A nanobody against a bacterial Sel1 repeat protein

A tryptophan on one helix of the target, a bacterial Sel1 repeat family protein, lay at the centre of the site, where a leucine and two phenylalanines of the starting nanobody gathered around it. Every structure described here was modelled, and every effect on binding came from a computed interface score rather than an experiment.

Target sequence: MSRAFVKEDDHEREPQYRLPDPDSPYYDEAAAWALIQGADEGNSRSAELATGYRWGDPALKEHMRAILERAQAEGEDRVAQLARRFLRAAG

Starting nanobody: EVQLVESGGGLVQPGRSLTLSCAASGFTLGLLGLGWYRQAPGKQRELVAAILVKSTDYADSVKGRFTISRDNAKNSIYLQMNSLRPEDTALYYCAADSFFRGKEYWGQGTQVTVSS

Residues are numbered sequentially along each chain, not by an antibody scheme. The tryptophan, target Trp33, met Leu31 from the binder's CDR1 loop and Phe99 and Phe100 from CDR3, while CDR2 lay against target Tyr26 and Glu29. In each round, a script made one or more swaps in the best design so far, called the reference.

Round 1. Binder Leu52 was changed to Ile, Ser55 to Arg and Arg101 to Tyr. Leu52 and Ser55 had rested against target Tyr26 and Glu29, with Ser55 also hydrogen-bonded to Glu29, while Arg101 had no steady partner. The variant was inferior by the score and could not be placed reliably on the target. A disturbed fit around Glu29 was a plausible cause, although no single swap could be blamed.

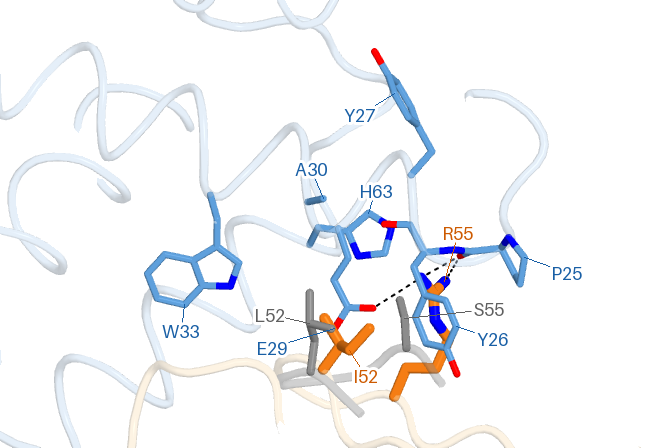
Binder Ser55 to Arg and Leu52 to Ile near target Tyr26 and Glu29, with old side chains in gray, new ones in orange and target residues in blue. Each close-up shows one of several predicted models, with close polar atoms joined by dashes; the text goes by what most predictions agree on, which may be fewer bonds.

Round 2. Binder Phe99, which lay against target Arg18 and Trp33, was changed to Gln. The swap was predicted to be harmful, and the modelled binding mode became uncertain. Glutamine probably could not replace the flat surface that a phenyl ring offers to arginine and tryptophan.

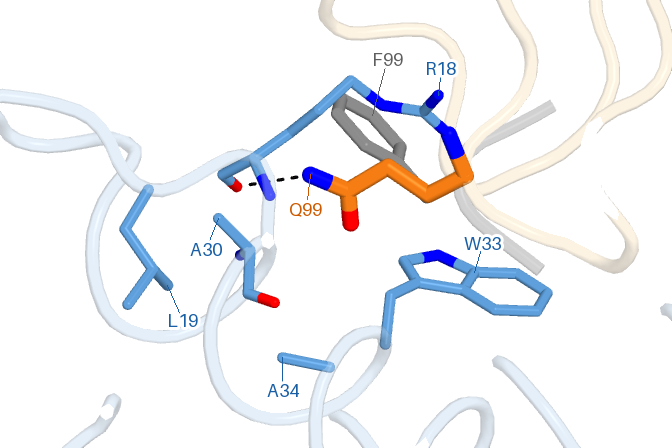
Binder Phe99 to Gln, with target Arg18, Ala30 and Trp33.

Round 3. Three binder swaps came together: Ala50 to Phe, Val53 to Trp and Arg101 to His. Ala50 had touched target Tyr26, Val53 had touched target Ala66 and Arg70 while its backbone bonded to Glu29, and Arg101 had no lasting contact. The variant was expected to be a weaker binder, and no dependable pose emerged. The two large rings may have crowded CDR2, but their effects were not separated.

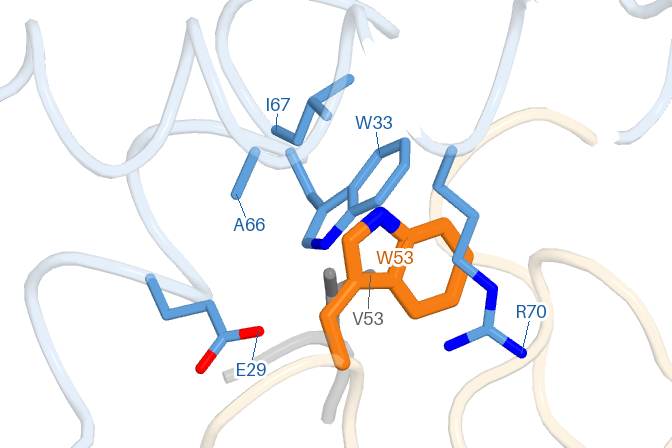
Binder Val53 to Trp, with target Glu29, Ala66 and Arg70.

Round 4. Binder Lys54 in CDR2, whose only contact was a backbone hydrogen bond to target Glu29, was changed to Ser. The result was far superior by the score and became the reference. Serine kept the backbone bond and added hydrogen bonds to target Glu29 and His63. Its small, unbranched side chain apparently brought a hydroxyl to both partners while taking up little room.

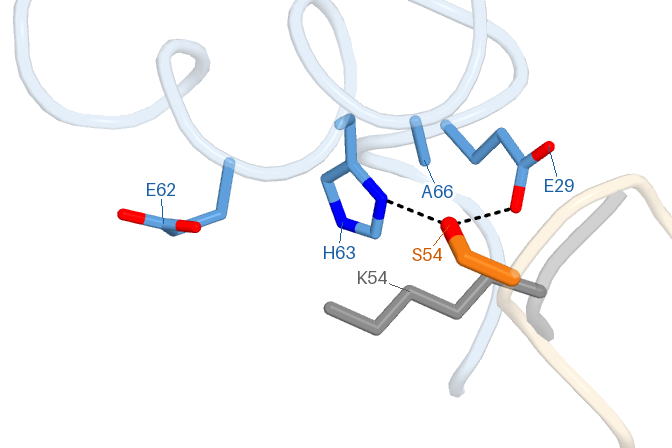
Binder Lys54 to Ser, beside target Glu29 and His63.

Round 5. Binder Phe99, now in contact with target Arg18, Ala30 and Trp33, was changed to Tyr. This was predicted to be very damaging. Tyrosine still met Arg18 and Trp33 but no longer Ala30, which suggested that the added hydroxyl kept the ring from settling into a snug, nonpolar spot.

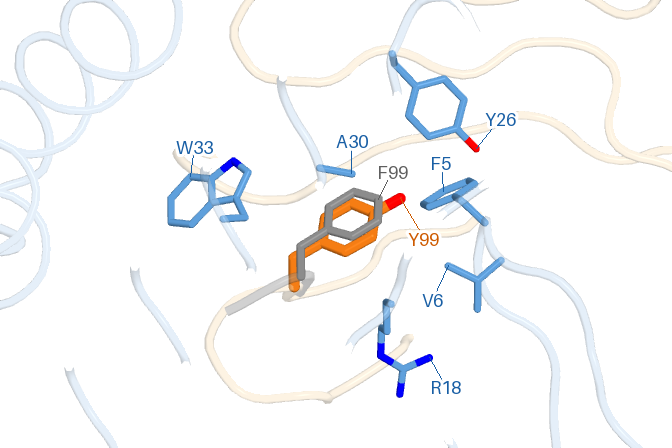
Binder Phe99 to Tyr, among target Arg18, Ala30 and Trp33.

Round 6. Binder Thr56 was changed to Ile, Asp97 to Leu and Ser98 to Asn. Asp97 had lain against target Arg18 in a salt bridge, whereas Thr56 only grazed target Pro25 and Ser98 only grazed Arg18. Together the swaps were predicted to be helpful, and all three entered the reference. Leu97 stayed against Arg18 without the charge pair, Ile56 still brushed Pro25, and Asn98 had no steady partner. Elsewhere, binder Arg101 gained a salt bridge to target Asp40. That bridge may have contributed, but the gain could not be assigned to any one swap.

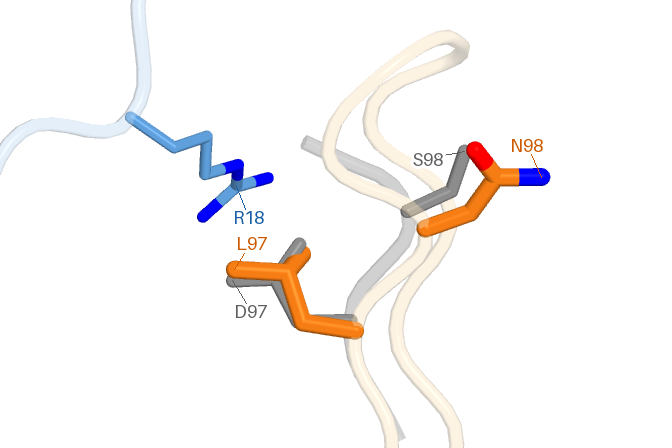
Binder Asp97 to Leu and Ser98 to Asn, with target Arg18.

Round 7. Binder Phe100, which contacted target Trp33, Ile36, Gln37, Asp40 and Val79, was changed to Arg. The variant was expected to be a much weaker binder and had no trustworthy pose. Despite the nearby Asp40, this largely nonpolar patch was probably a poor place to bury a charge.

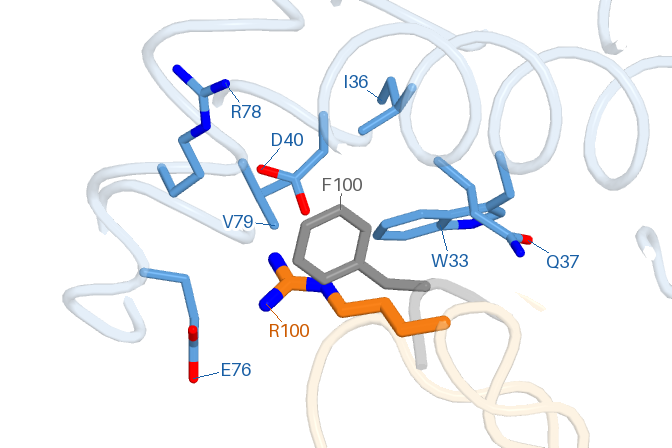
Binder Phe100 to Arg, laid onto the reference pose, with target Trp33, Ile36, Asp40 and Val79.

Round 8. Binder Ser54, hydrogen-bonded to target Glu29 and His63, was changed to Tyr. By the score, this was far inferior. Tyrosine kept the backbone bond and a bond to His63 and lay against target Glu29, His63 and Ala66, but the side-chain bond to Glu29 disappeared and the nanobody shifted. Binder Leu31 and Val53 gained contacts with target Trp33, and Val53 with Ile67, while binder Gly30 lost its bond to target Arg70 and Leu31 left target Ala71 and Glu76. The ring seemed to fit only at the expense of the original seating.

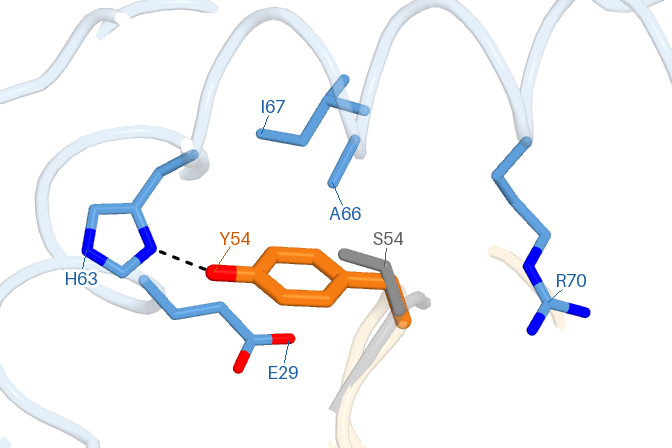
Binder Ser54 to Tyr, with the old binder laid onto the new pose, near target Glu29, His63 and Ala66.

Round 9. Binder Val53 was changed to Leu, Ser54 to Gly and Phe100 to Ile. On the target, Val53 had engaged Glu29, Ala66 and Arg70, Ser54 had bonded to Glu29 and His63, and Phe100 had covered the patch around Ile36. The combination was predicted to be very harmful, and its placement was unreliable. Removing a hydroxyl and a ring may have loosened two loops at once.

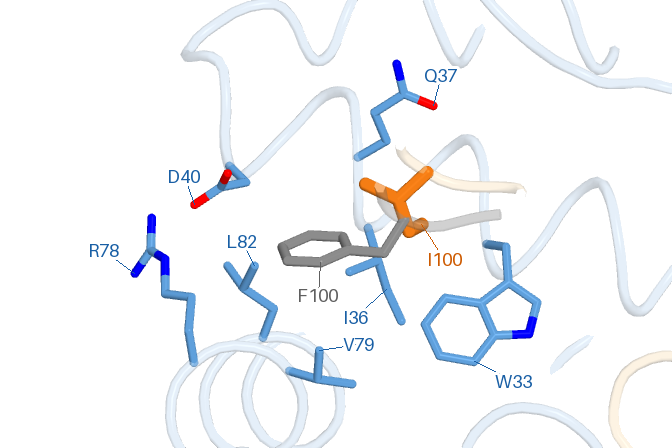
Binder Phe100 to Ile, laid onto the reference pose, with target Trp33, Ile36 and Val79.

Round 10. Binder Arg101, by now in a salt bridge with target Asp40, was changed to Gly. A much weaker binder was expected. Glycine made no steady contact, so the lost charge pair was the likeliest cause, perhaps compounded by a more flexible CDR3.

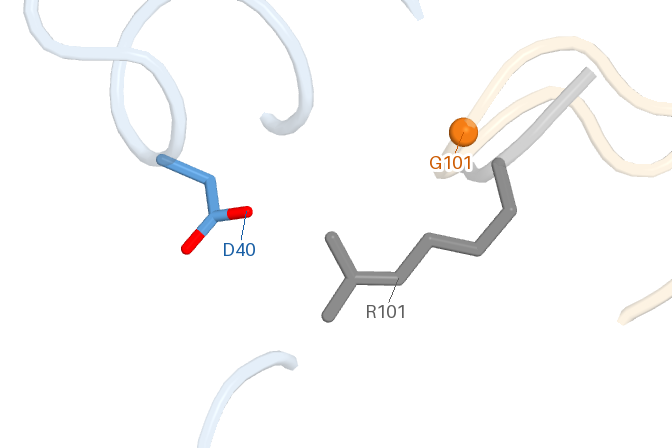
Binder Arg101 to Gly, with target Asp40.

Round 11. Binder Leu97, which leaned on target Arg18, was changed to Val. The swap was predicted to be tolerated, scoring about the same, and the reference kept leucine. Valine also reached Arg18, so either aliphatic side chain seemed sufficient.

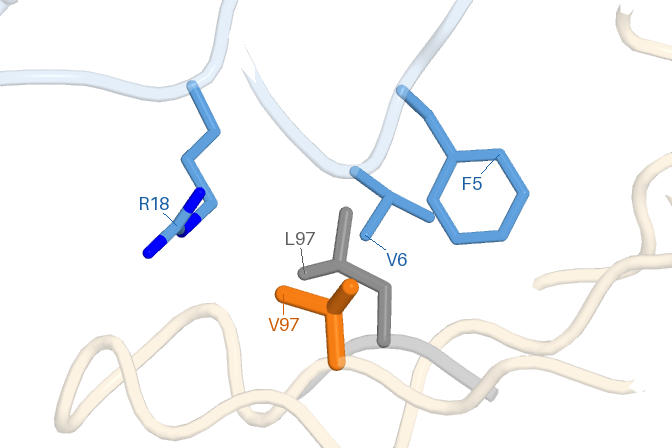
Binder Leu97 to Val, near target Phe5 and Arg18.

Round 12. Binder Phe100 was changed to Ile, this time alone. Its ring had spanned target Trp33, Ile36, Gln37, Asp40 and Val79. The variant was far inferior by the score. Isoleucine retained only Trp33 and Ile36, suggesting that hydrophobic character was not enough without the reach and breadth of the ring.

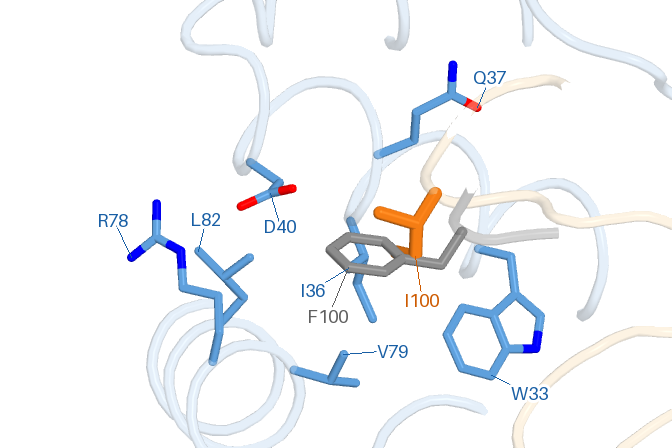
Binder Phe100 to Ile, with target Trp33, Ile36, Gln37, Asp40 and Val79.

Round 13. Binder Ser54, the partner of target Glu29 and His63, was changed to Thr. The swap was predicted to be highly damaging. Threonine made the same hydrogen bonds, so the contacts did not explain the result. Its extra methyl group may have strained the loop.

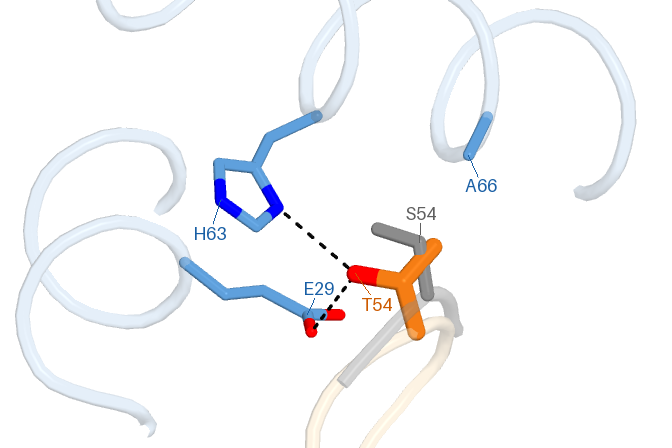
Binder Ser54 to Thr, with target Glu29, His63 and Ala66.

Round 14. Binder Ser54, with its bonds to target Glu29 and His63, was changed to Leu. This variant was expected to be a far weaker binder, and the model settled on no clear pose. Leucine has more bulk and no hydroxyl, both probably drawbacks between two polar residues.

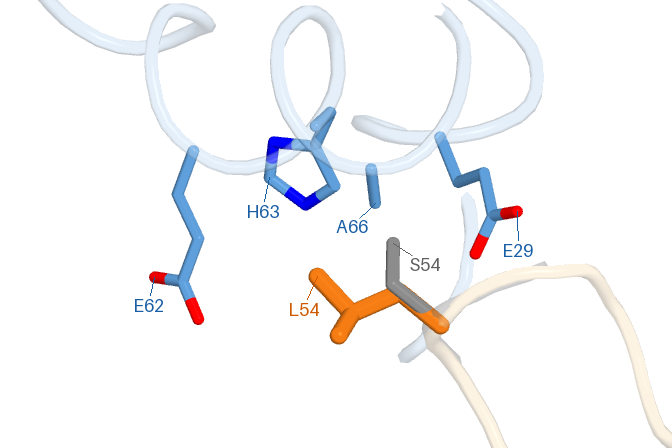
Binder Ser54 to Leu, near target Glu29, Glu62 and His63.

Round 15. Binder Gly102, whose backbone was hydrogen-bonded to target Arg18, was changed to Asn. The swap was predicted to be advantageous and was carried into the reference. Asparagine both bonded to Arg18 and lay against it, although binder Leu31 lost touch with target Val79. The amide probably gave the arginine a fuller partner than backbone alone.

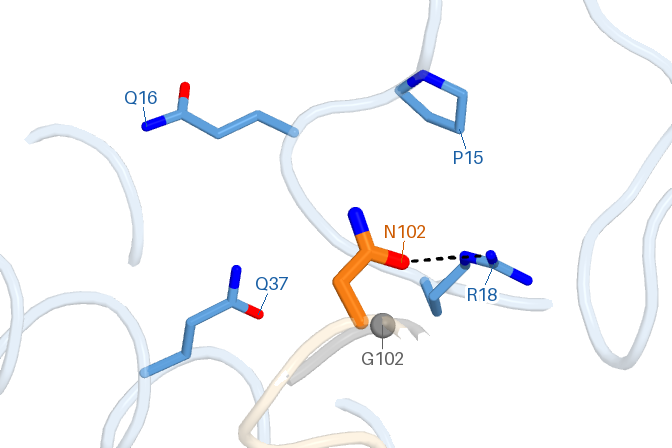
Binder Gly102 to Asn, with target Pro15, Gln16 and Arg18.

Round 16. Binder Ser54, still bridging target Glu29 and His63, was changed to Arg. The outcome was far inferior by the score. Arginine kept the backbone bond and rested on target His63 and Ala66, but made neither side-chain hydrogen bond and no salt bridge to Glu29. Binder Leu31 regained target Val79, while binder Phe100 lost a contact with target Arg78. Added packing apparently could not replace the close polar fit of serine.

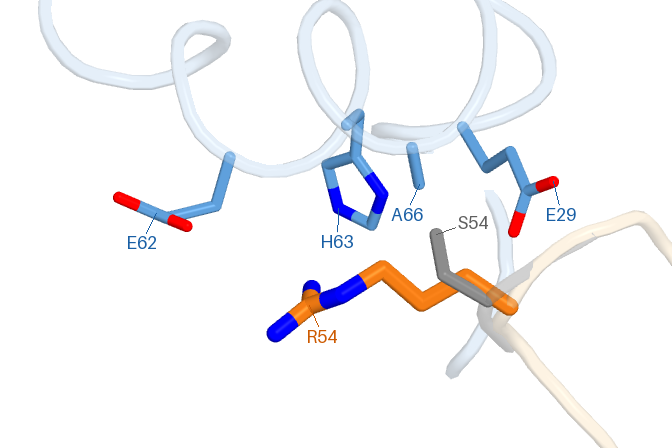
Binder Ser54 to Arg, with target Glu29, His63 and Ala66.

Round 17. Binder Ser54 was changed to Gly, Phe99 to Tyr and Phe100 to Leu. On the target, Ser54 had bonded to Glu29 and His63, Phe99 had touched Arg18, Ala30 and Trp33, and Phe100 had covered its patch, now including Arg78 and Leu82. The set was predicted to be very harmful and gave no reliable pose. Tyr99 had been costly alone in round 5, but the share of each swap here was unknown.

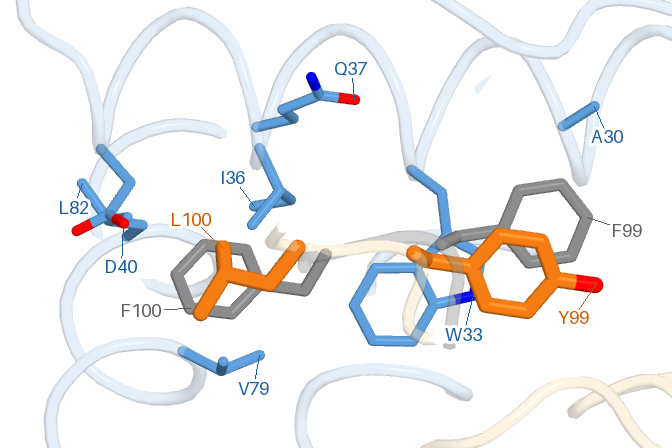
Binder Phe100 to Leu and Phe99 to Tyr, with target Ala30, Trp33, Ile36 and Val79.

The best design was the reference from round 15, which carried Lys54 to Ser, Thr56 to Ile, Asp97 to Leu, Ser98 to Asn and Gly102 to Asn. It was far superior to the start by the score, and its interface was modelled with confidence.

Final nanobody: EVQLVESGGGLVQPGRSLTLSCAASGFTLGLLGLGWYRQAPGKQRELVAAILVSSIDYADSVKGRFTISRDNAKNSIYLQMNSLRPEDTALYYCAALNFFRNKEYWGQGTQVTVSS

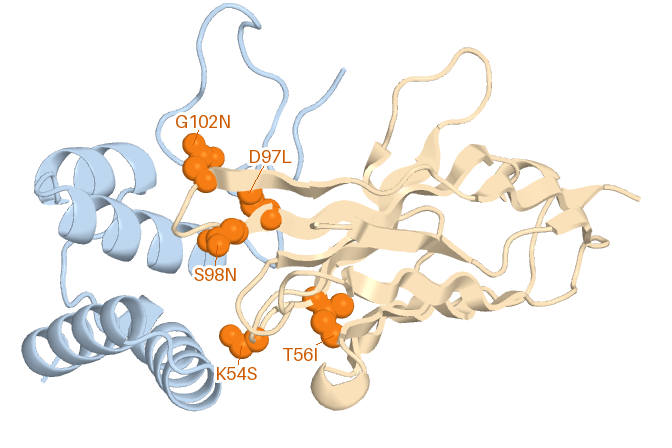
The whole final complex, with the target in pale blue, the binder in pale orange and the side chains that differ from the start as orange spheres.

Against this target, the predictions favored phenylalanine at binder positions 99 and 100, both on target Trp33, and serine at binder position 54, between target Glu29 and His63. They also favored binder Arg101 opposite target Asp40, and Asn102 against target Arg18, where leucine and valine served about equally at binder position 97. Binder Leu31 contributed packing but was never varied. The predictions disfavored every larger residue tried at 54, even threonine, along with polar replacements at 99, a charged or aliphatic side chain at 100, and glycine at 101. They also argued for leaving binder Ala50, Leu52, Val53 and Ser55 in place around target Tyr26 and Glu29, though that evidence came only from combined swaps.